Mutating a helical minibinder against a Streptomyces ALF repeat protein

The target is an ALF repeat-containing protein from Streptomyces, possibly a single domain of it: MDGDAATITEFIKNGQYQADAAGMRVDIVQTIDSAGPILAEAGRTALATNDPTKFSVFLTDTQHTARTQDERVRAAQLLSSGGTSRGSRE

The starting design is an 89-residue minibinder: SSLKEFLKRFKKAKRKKSIKDIIKLLIAELEKINPEQAEALRKLLKNLEKLAKNPILKEEVVETIKVFGNGFPAFAEAFEFVAEELEKM

Co-folded model of the target and the binder:
């Protein structure tokens, strides 16, 4: 019965992986909904891979770095617009 | 059967072009099969009006709806209709 036990384990593991992928995909889309441009692009890049491992890395790690980068850009834009808001670049 | 009742209600909602009614039907059916995925679908589609003004978000929502359709082939026609109508918004 050695092959049967290993085969059943792989089916269970794969089924959980696919279910988690759908939930992670939705979570990434929800993150994009309220994101600045750097975070939104990082989320879209993760989704384009169609790889649930990449979804998990985005949700646990990449999004935080990207969000921080968006906050730094926003802060720099606010400082540079302190009297004239036209013509500024991000 | 439950599927026959769903298809009857889907056709009625489709004639009225009520995407919101079709989404409610889909969420209700998914709740019977996999409550976690029903909640994910609910979160995905909670603010449809925003999609008309946010083409980046709309693109990702439409693609995710197609993924749901692949995972639930009994409801594929309904998911496809929702994806098409969202894309037109």
């Amino acid at each position: 019965m050695d092959g049967d036990a290993a085969t059943i384990t792989e089916f269970i593991k794969n089924g959980q992986y696919q279910a988690d992928a759908a939930g992670m995909r939705v979570d990434i889309v929800q993150t994009i909904d309220s994101a600045g441009p750097i975070l939104a692009e990082a989320g879209r890049t993760a989704l384009a891979t169609n790889d649930p491992t990449k979804f998990s890395v985005f949700l646990t790690d990449t999004q935080h770095t990207a969000r921080t980068q968006d906050e730094r850009v926003r802060a720099a834009q606010l400082l540079s617009s302190g009297g004239t808001s036209r013509g500024s670049r991000e | 059967s439950s599927l026959k009742e769903f298809l009857k209600r889907f056709k009625k909602a489709k004639r009225k072009k009520s995407i919101k009614d079709i989404i409610k039907l889909l969420i209700a059916e998914l709740e019977k099969i996999n409550p976690e995925q029903a909640e994910a679908l609910r979160k995905l589609l909670k603010n449809l009006e925003k999609l008309a003004k946010n083409p980046i978000l709309k693109e990702e929502v439409v693609e995710t709806i197609k993924v749901f359709g692949n995972g639930f082939p009994a409801f594929a026609e309904a998911f496809e209709f929702v994806a098409e109508e969202l894309e037109k918004m």

The site is a helical surface of the target, made up of G15, Q18 through G23, R25, V26, D27, V29, Q30, I32, D33, R44 and L47. It mixes small and hydrophobic residues with amides and charges of both signs. All structures and binding outcomes here are computed, and none rests on a measurement. Each mutant is built on the running best and compared with it. At first that is the starting design, which has no reliably modelled position on the target.

The first mutant pairs N54Q, in a binder loop, with E60K, in helix 4. One would expect it to bind the target more weakly than the running best. The loop amide gets longer and the helix charge flips from negative to positive. Neither design docks convincingly, so contacts offer no explanation, and the loss cannot be assigned to either mutation.

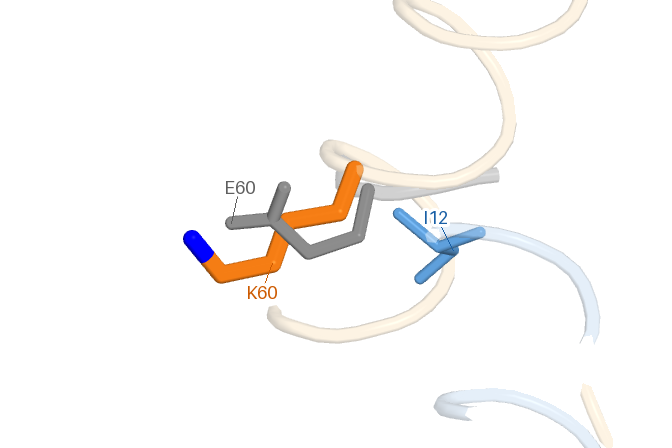
E60K near target I12, with the old binder superimposed on the new pose; in close-ups the old side chain is gray, the new one orange and the target's residues blue. Dashes in these pictures mark polar contacts in a single prediction; the description keeps to bonds found in a majority of the models.

For E59K, a charge reversal in helix 4, the prediction is binding about as tight as the running best's. The binder's placement is uncertain with glutamate and with lysine, so this says little about what surrounds position 59. The starting design stays.

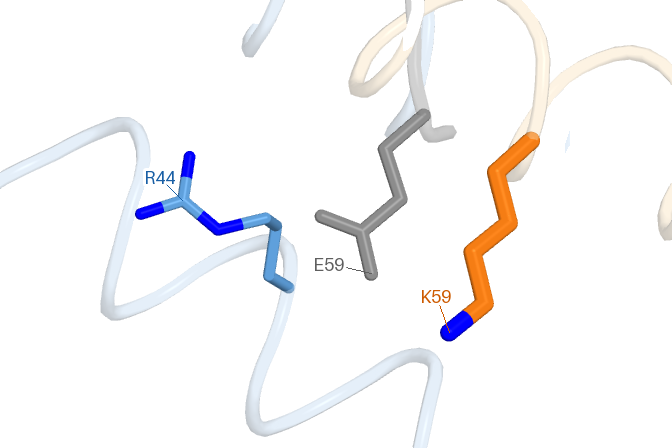
E59K and target R44.

With N54D in the loop and L57I in helix 4, predicted binding comes out weaker than for the running best. One mutation adds a negative charge, and the other moves a hydrophobic branch closer to the backbone. There is again no dependable complex in which to tell their effects apart, and both are dropped.

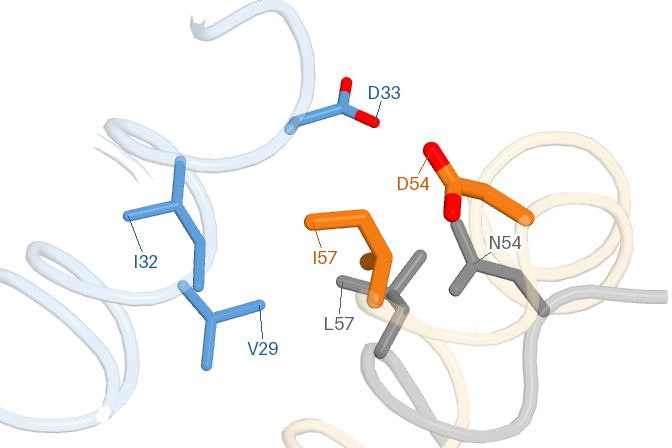
L57I and N54D with target V29, I32 and D33.

Owing to K46E, in helix 3, the modelled complex weakens. An acid replaces a base on the binder, but neither side chain has a partner that can be identified with confidence. The cause stays open and K46 is retained.

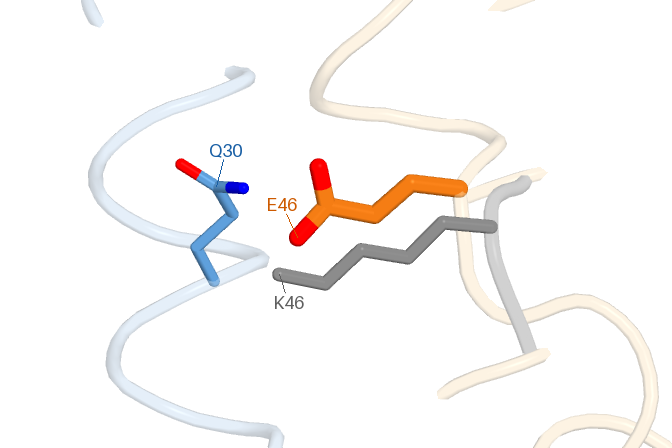
K46E and target Q30.

One would expect the mutant combining Q37N in helix 3 with V67T in helix 4 to bind far more tightly than the running best. The binder now takes up a well-defined position. Its N37 lies against target A19 and hydrogen-bonds to that residue's backbone. Its T67 rests on target A21, A22 and R25 and hydrogen-bonds to R25.

Threonine has nearly the shape of valine, with a hydroxyl in place of a methyl, so it plausibly suits a spot where small alanines adjoin a polar group. Asparagine holds its amide on a shorter tether than glutamine, which may help it meet the target backbone. The mutations arrive together, so neither can claim the gain alone. Both carry forward in the new running best.

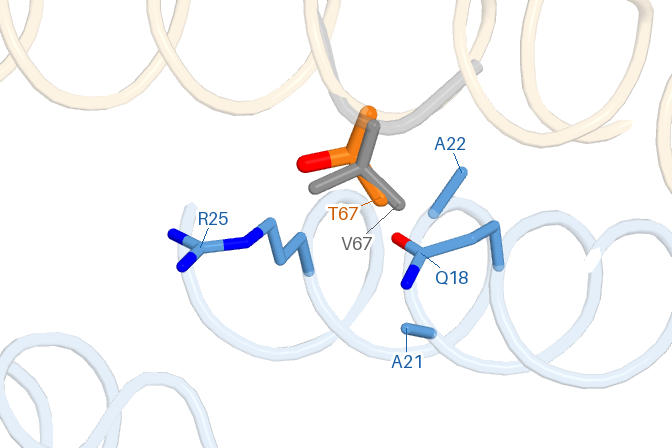
V67T with target Q18, A21, A22 and R25, the old binder superimposed on the new pose.

As for T67Q on this binder, it is predicted to bind much more loosely. Glutamine keeps threonine's contact with target A21 and A22 and its hydrogen bond to R25. It also reaches Q18, touching it and hydrogen-bonding to it, but no longer lies against R25. The contacts alone do not explain so large a loss; perhaps the long, flexible side chain fits less snugly than the compact one. T67 stays.

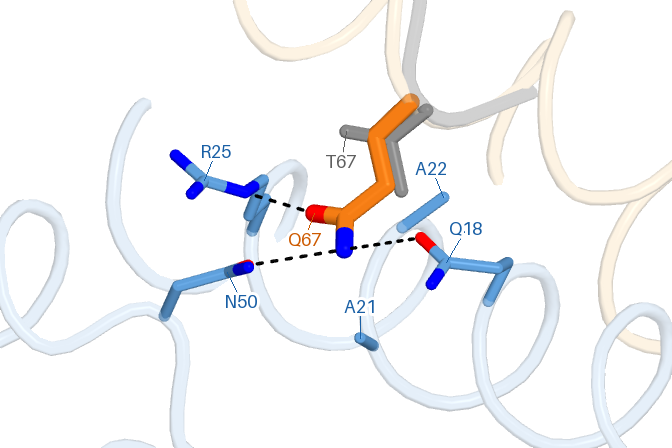
T67Q with target Q18, A21, A22 and R25.

With L44M, in helix 3, computed binding comes out weaker than for the running best. Leucine and methionine both sit against target V26, so the partner is unchanged. Methionine is unbranched and more flexible, and a poorer match to the valine's shape is a possible reason. Leucine is kept.

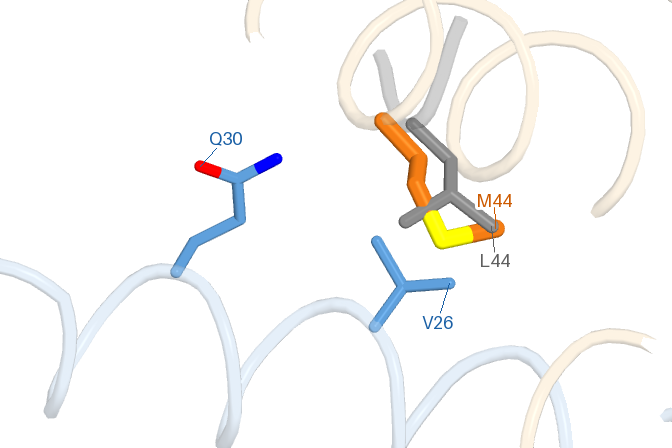
L44M with target V26 and Q30.

Owing to F68M, in helix 4, the predicted complex weakens sharply. The binder's phenylalanine covers target A22 and V26, and with methionine the model no longer settles on a binding position. A broad, rigid ring probably covers this low hydrophobic patch in a way that a slender chain cannot. The mutation is discarded.

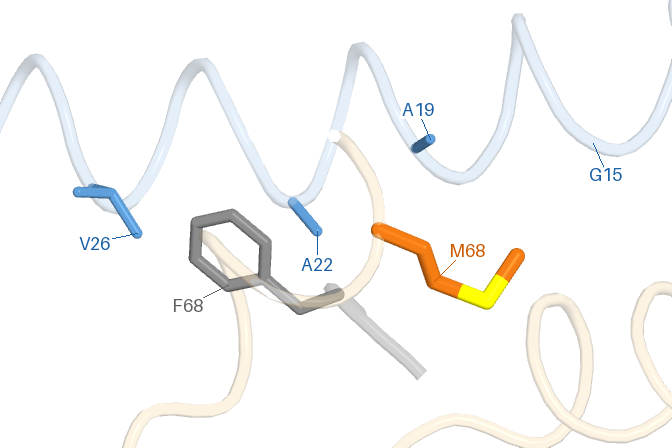
F68M with target A19, A22 and V26.

One would expect the G71Y variant, also in helix 4, to bind far more weakly than the running best. The glycine only grazes target G15, Q18 and A19, and the tyrosine mutant cannot be placed reliably. Light contact need not mean spare room. Glycine has no side chain, and it likely allows a close approach that a large ring would obstruct. G71 remains.

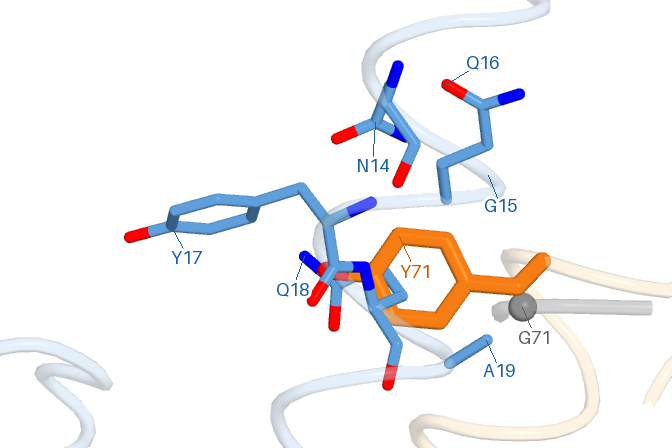
G71Y with target G15, Q18 and A19, the variant superimposed on the earlier design's pose.

For L57Y, near the start of helix 4, the prediction is much looser binding. The binder's leucine nestles against target I32 and D33, whereas tyrosine leaves the docking uncertain. Either the bulk of the ring or its polar hydroxyl could be at fault. The running best is unchanged.

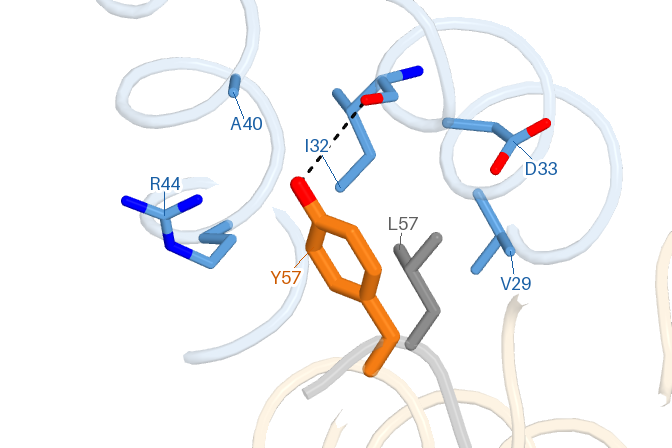
L57Y with target V29, I32, D33 and R44.

With L57F, predicted binding also comes out far weaker than for the running best. This mutant does hold a defined position, in which the ring still touches target I32 but trades leucine's contact with D33 for one with R44. Phenylalanine lacks the hydroxyl and still loses heavily, which suggests that aromatic size or shape is a problem in itself. L57 is kept.

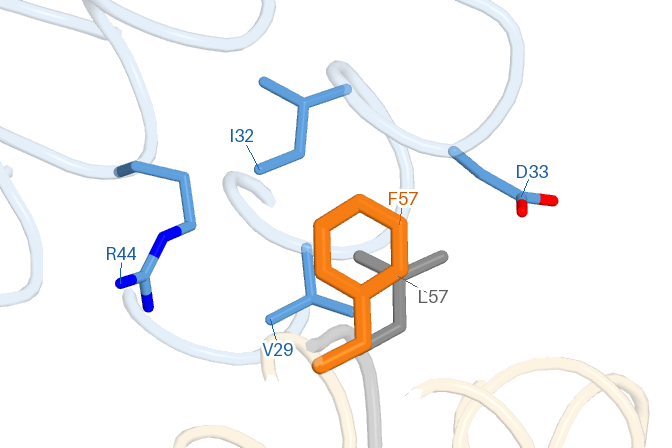
L57F with target V29, I32, D33 and R44.

Owing to E60I, in helix 4, the modelled complex weakens greatly. In the running best, the binder's glutamate forms a salt bridge with target R25 and leans on L47. With isoleucine there is no trustworthy arrangement of the two chains. A hydrocarbon side chain might suit L47, but it cannot pair with the arginine, and that lost pairing is the likely cost. E60 stays.

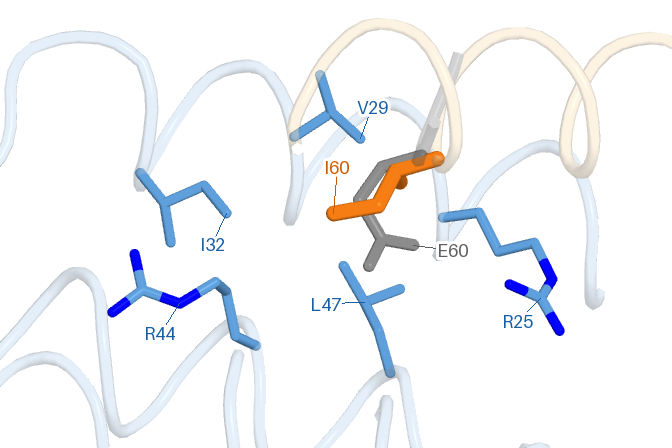
E60I with target R25, V29 and L47.

One would expect E63R, a turn further along helix 4, to make the binder hold the target far more weakly. The glutamate makes only glancing contact with target R25, yet the arginine mutant loses its defined position. Charges act beyond touching distance, so a positive group here may repel R25 or compete with it for the binder's E60. The mutation is not kept.

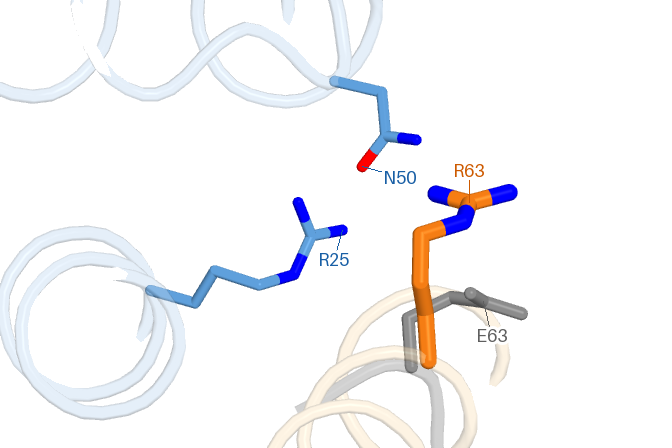
E63R with target R25 and N50.

As for L44F, in helix 3, the computed result is much looser binding. Leucine's contact with target V26 gives way to a complex that cannot be modelled with confidence. The ring may be too bulky for the space beside the valine. Since methionine also does worse, the position seems to call for leucine's particular shape as well as its hydrophobicity, and L44 remains.

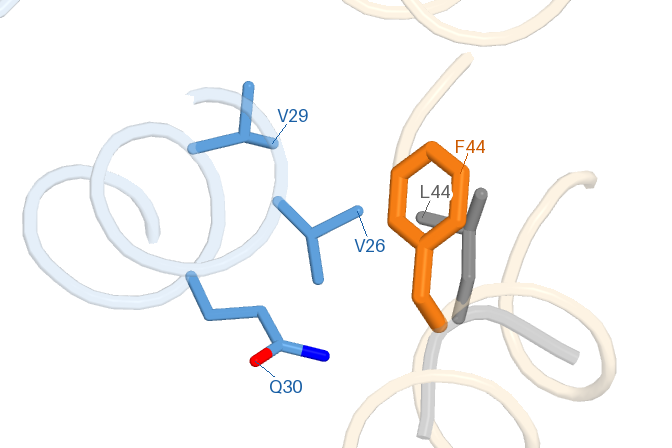
L44F with target V26, V29 and Q30.

With K43R, in helix 3, predicted binding comes out stronger than for the running best. The binder's lysine forms a salt bridge with target D27 and rests against Q30. Arginine preserves the salt bridge and now hydrogen-bonds to Q30. Its flat guanidinium group donates hydrogen bonds in several directions, which probably lets it serve the acid and the neighbouring amide at once. R43 joins N37 and T67 in the running best.

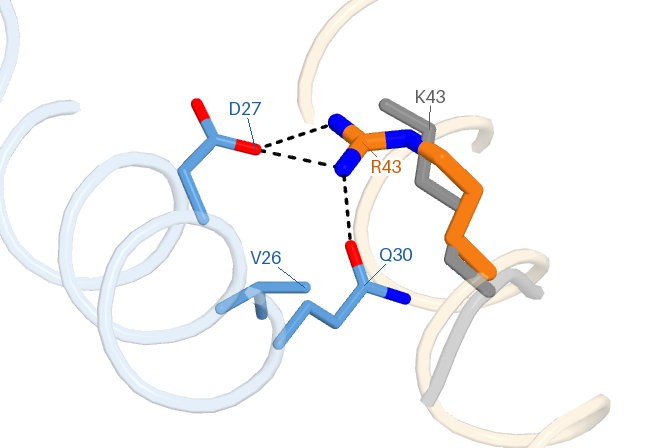
K43R with target V26, D27 and Q30.

Owing to T67Q, now made alongside R43, the predicted complex weakens. In this running best, threonine sits against target A21, A22 and R25, though without a modelled hydrogen bond. Glutamine hydrogen-bonds to Q18 and R25 and touches Q18, A21 and A22, again giving up the close packing on R25. Added hydrogen bonds thus fail to help in either background, which suggests that compact fit matters more here. T67 is retained.

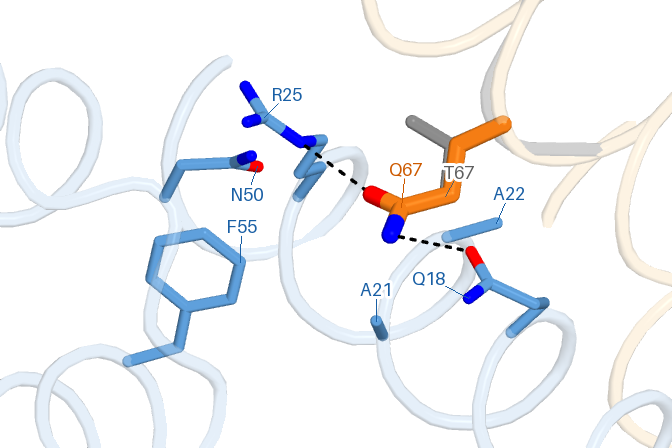
T67Q in the R43 background, with target Q18, A21, A22 and R25.

One would expect the E60L variant to bind far more weakly than the running best. The glutamate's salt bridge to target R25 and its contact with L47 give way to uncertain docking. Leucine is more at home in a helix than isoleucine yet also loses heavily, so the missing charge is a likelier explanation than helix stability. E60 stays.

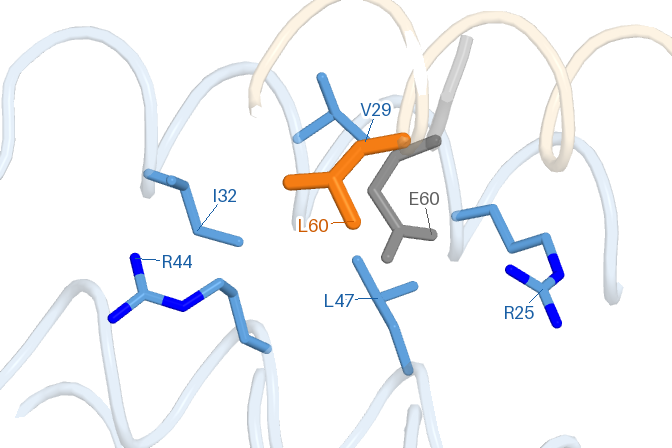
E60L with target R25, V29 and L47.

For E60M in helix 4 together with F72Y in the loop after that helix, the prediction is much looser binding. Beforehand, E60 pairs with target R25 and touches L47, while F72 rests on target A19. Afterwards the binder has no clear placement. Losing the acid could be enough, judging by the other substitutions at 60, but F72Y is not tested alone and the effect of its hydroxyl is unknown. Neither mutation carries forward.

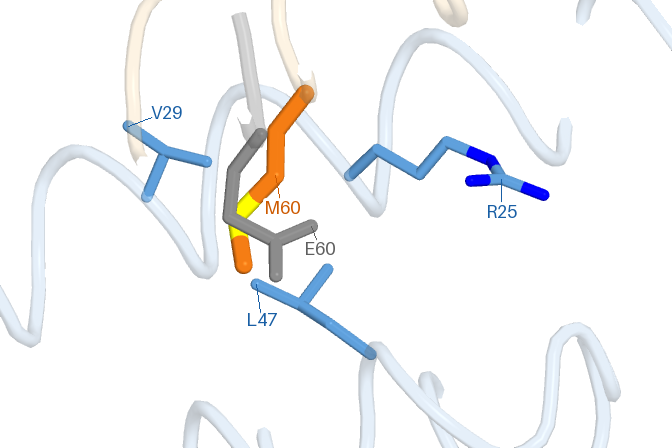
E60M with target R25, V29 and L47.

With L51W, in helix 3, computed binding comes out stronger than for the running best. The binder's leucine touches target V29 and D33. Tryptophan keeps those contacts, extends over Q30 and hydrogen-bonds to D33, while the binder's R43 gains contact with target V26. The indole offers a wide nonpolar face and an NH donor, which plausibly suits a place where a valine adjoins an acid. W51 is kept.

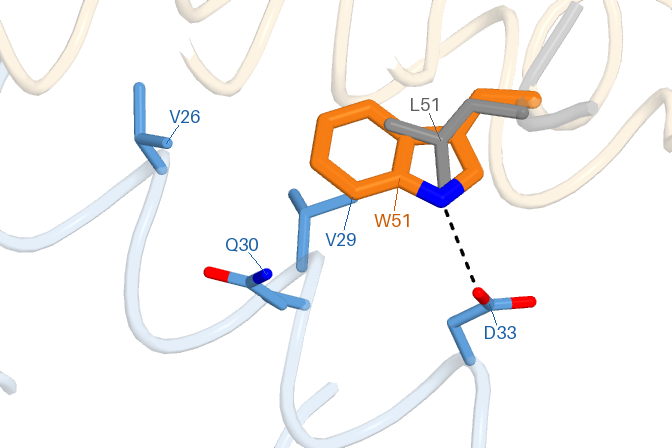
L51W with target V26, V29, Q30 and D33.

The best design overall carries Q37N, K43R, L51W and V67T. It has a confidently modelled interface and is predicted to bind far more tightly than the start: SSLKEFLKRFKKAKRKKSIKDIIKLLIAELEKINPENAEALRRLLKNLEKWAKNPILKEEVVETIKTFGNGFPAFAEAFEFVAEELEKM

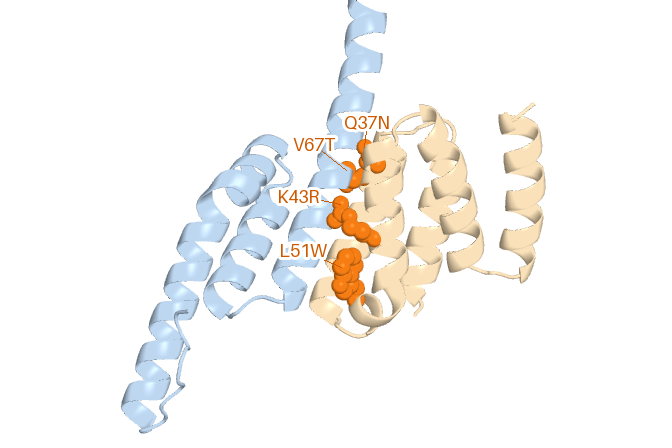
The whole final complex, with the target pale blue, the binder pale orange and the side chains that differ from the start shown as orange spheres.

The predictions favor a binder whose helices 3 and 4 cover the target's hydrophobic residues with closely fitted side chains. Binder A40, R43, L44 and F68 gather around target V26, with leucine preferred at 44 and the aromatic ring at 68. Leucine at 57 suits target I32 and D33, and tryptophan at 51 spans V29, Q30 and D33 while donating a hydrogen bond.

Around this core, they favor matched charges: glutamate at binder position 60 for target R25, and arginine at 43 for D27 and Q30. Binder K50 also pairs with target D33, T64 rests on R25, N70 on Q18 and F72 on A19, though none of these is tested alone. Near the target's alanines, the models prefer short side chains or none, with N37 and T67 favored as a pair and glycine at 71.

The changes predicted to hurt, and so to avoid, are aromatic rings at binder positions 44, 57 and 71, methionine at 44 or 68, glutamine at 67, a hydrophobic replacement for E60, and arginine at 63 beside the target's R25.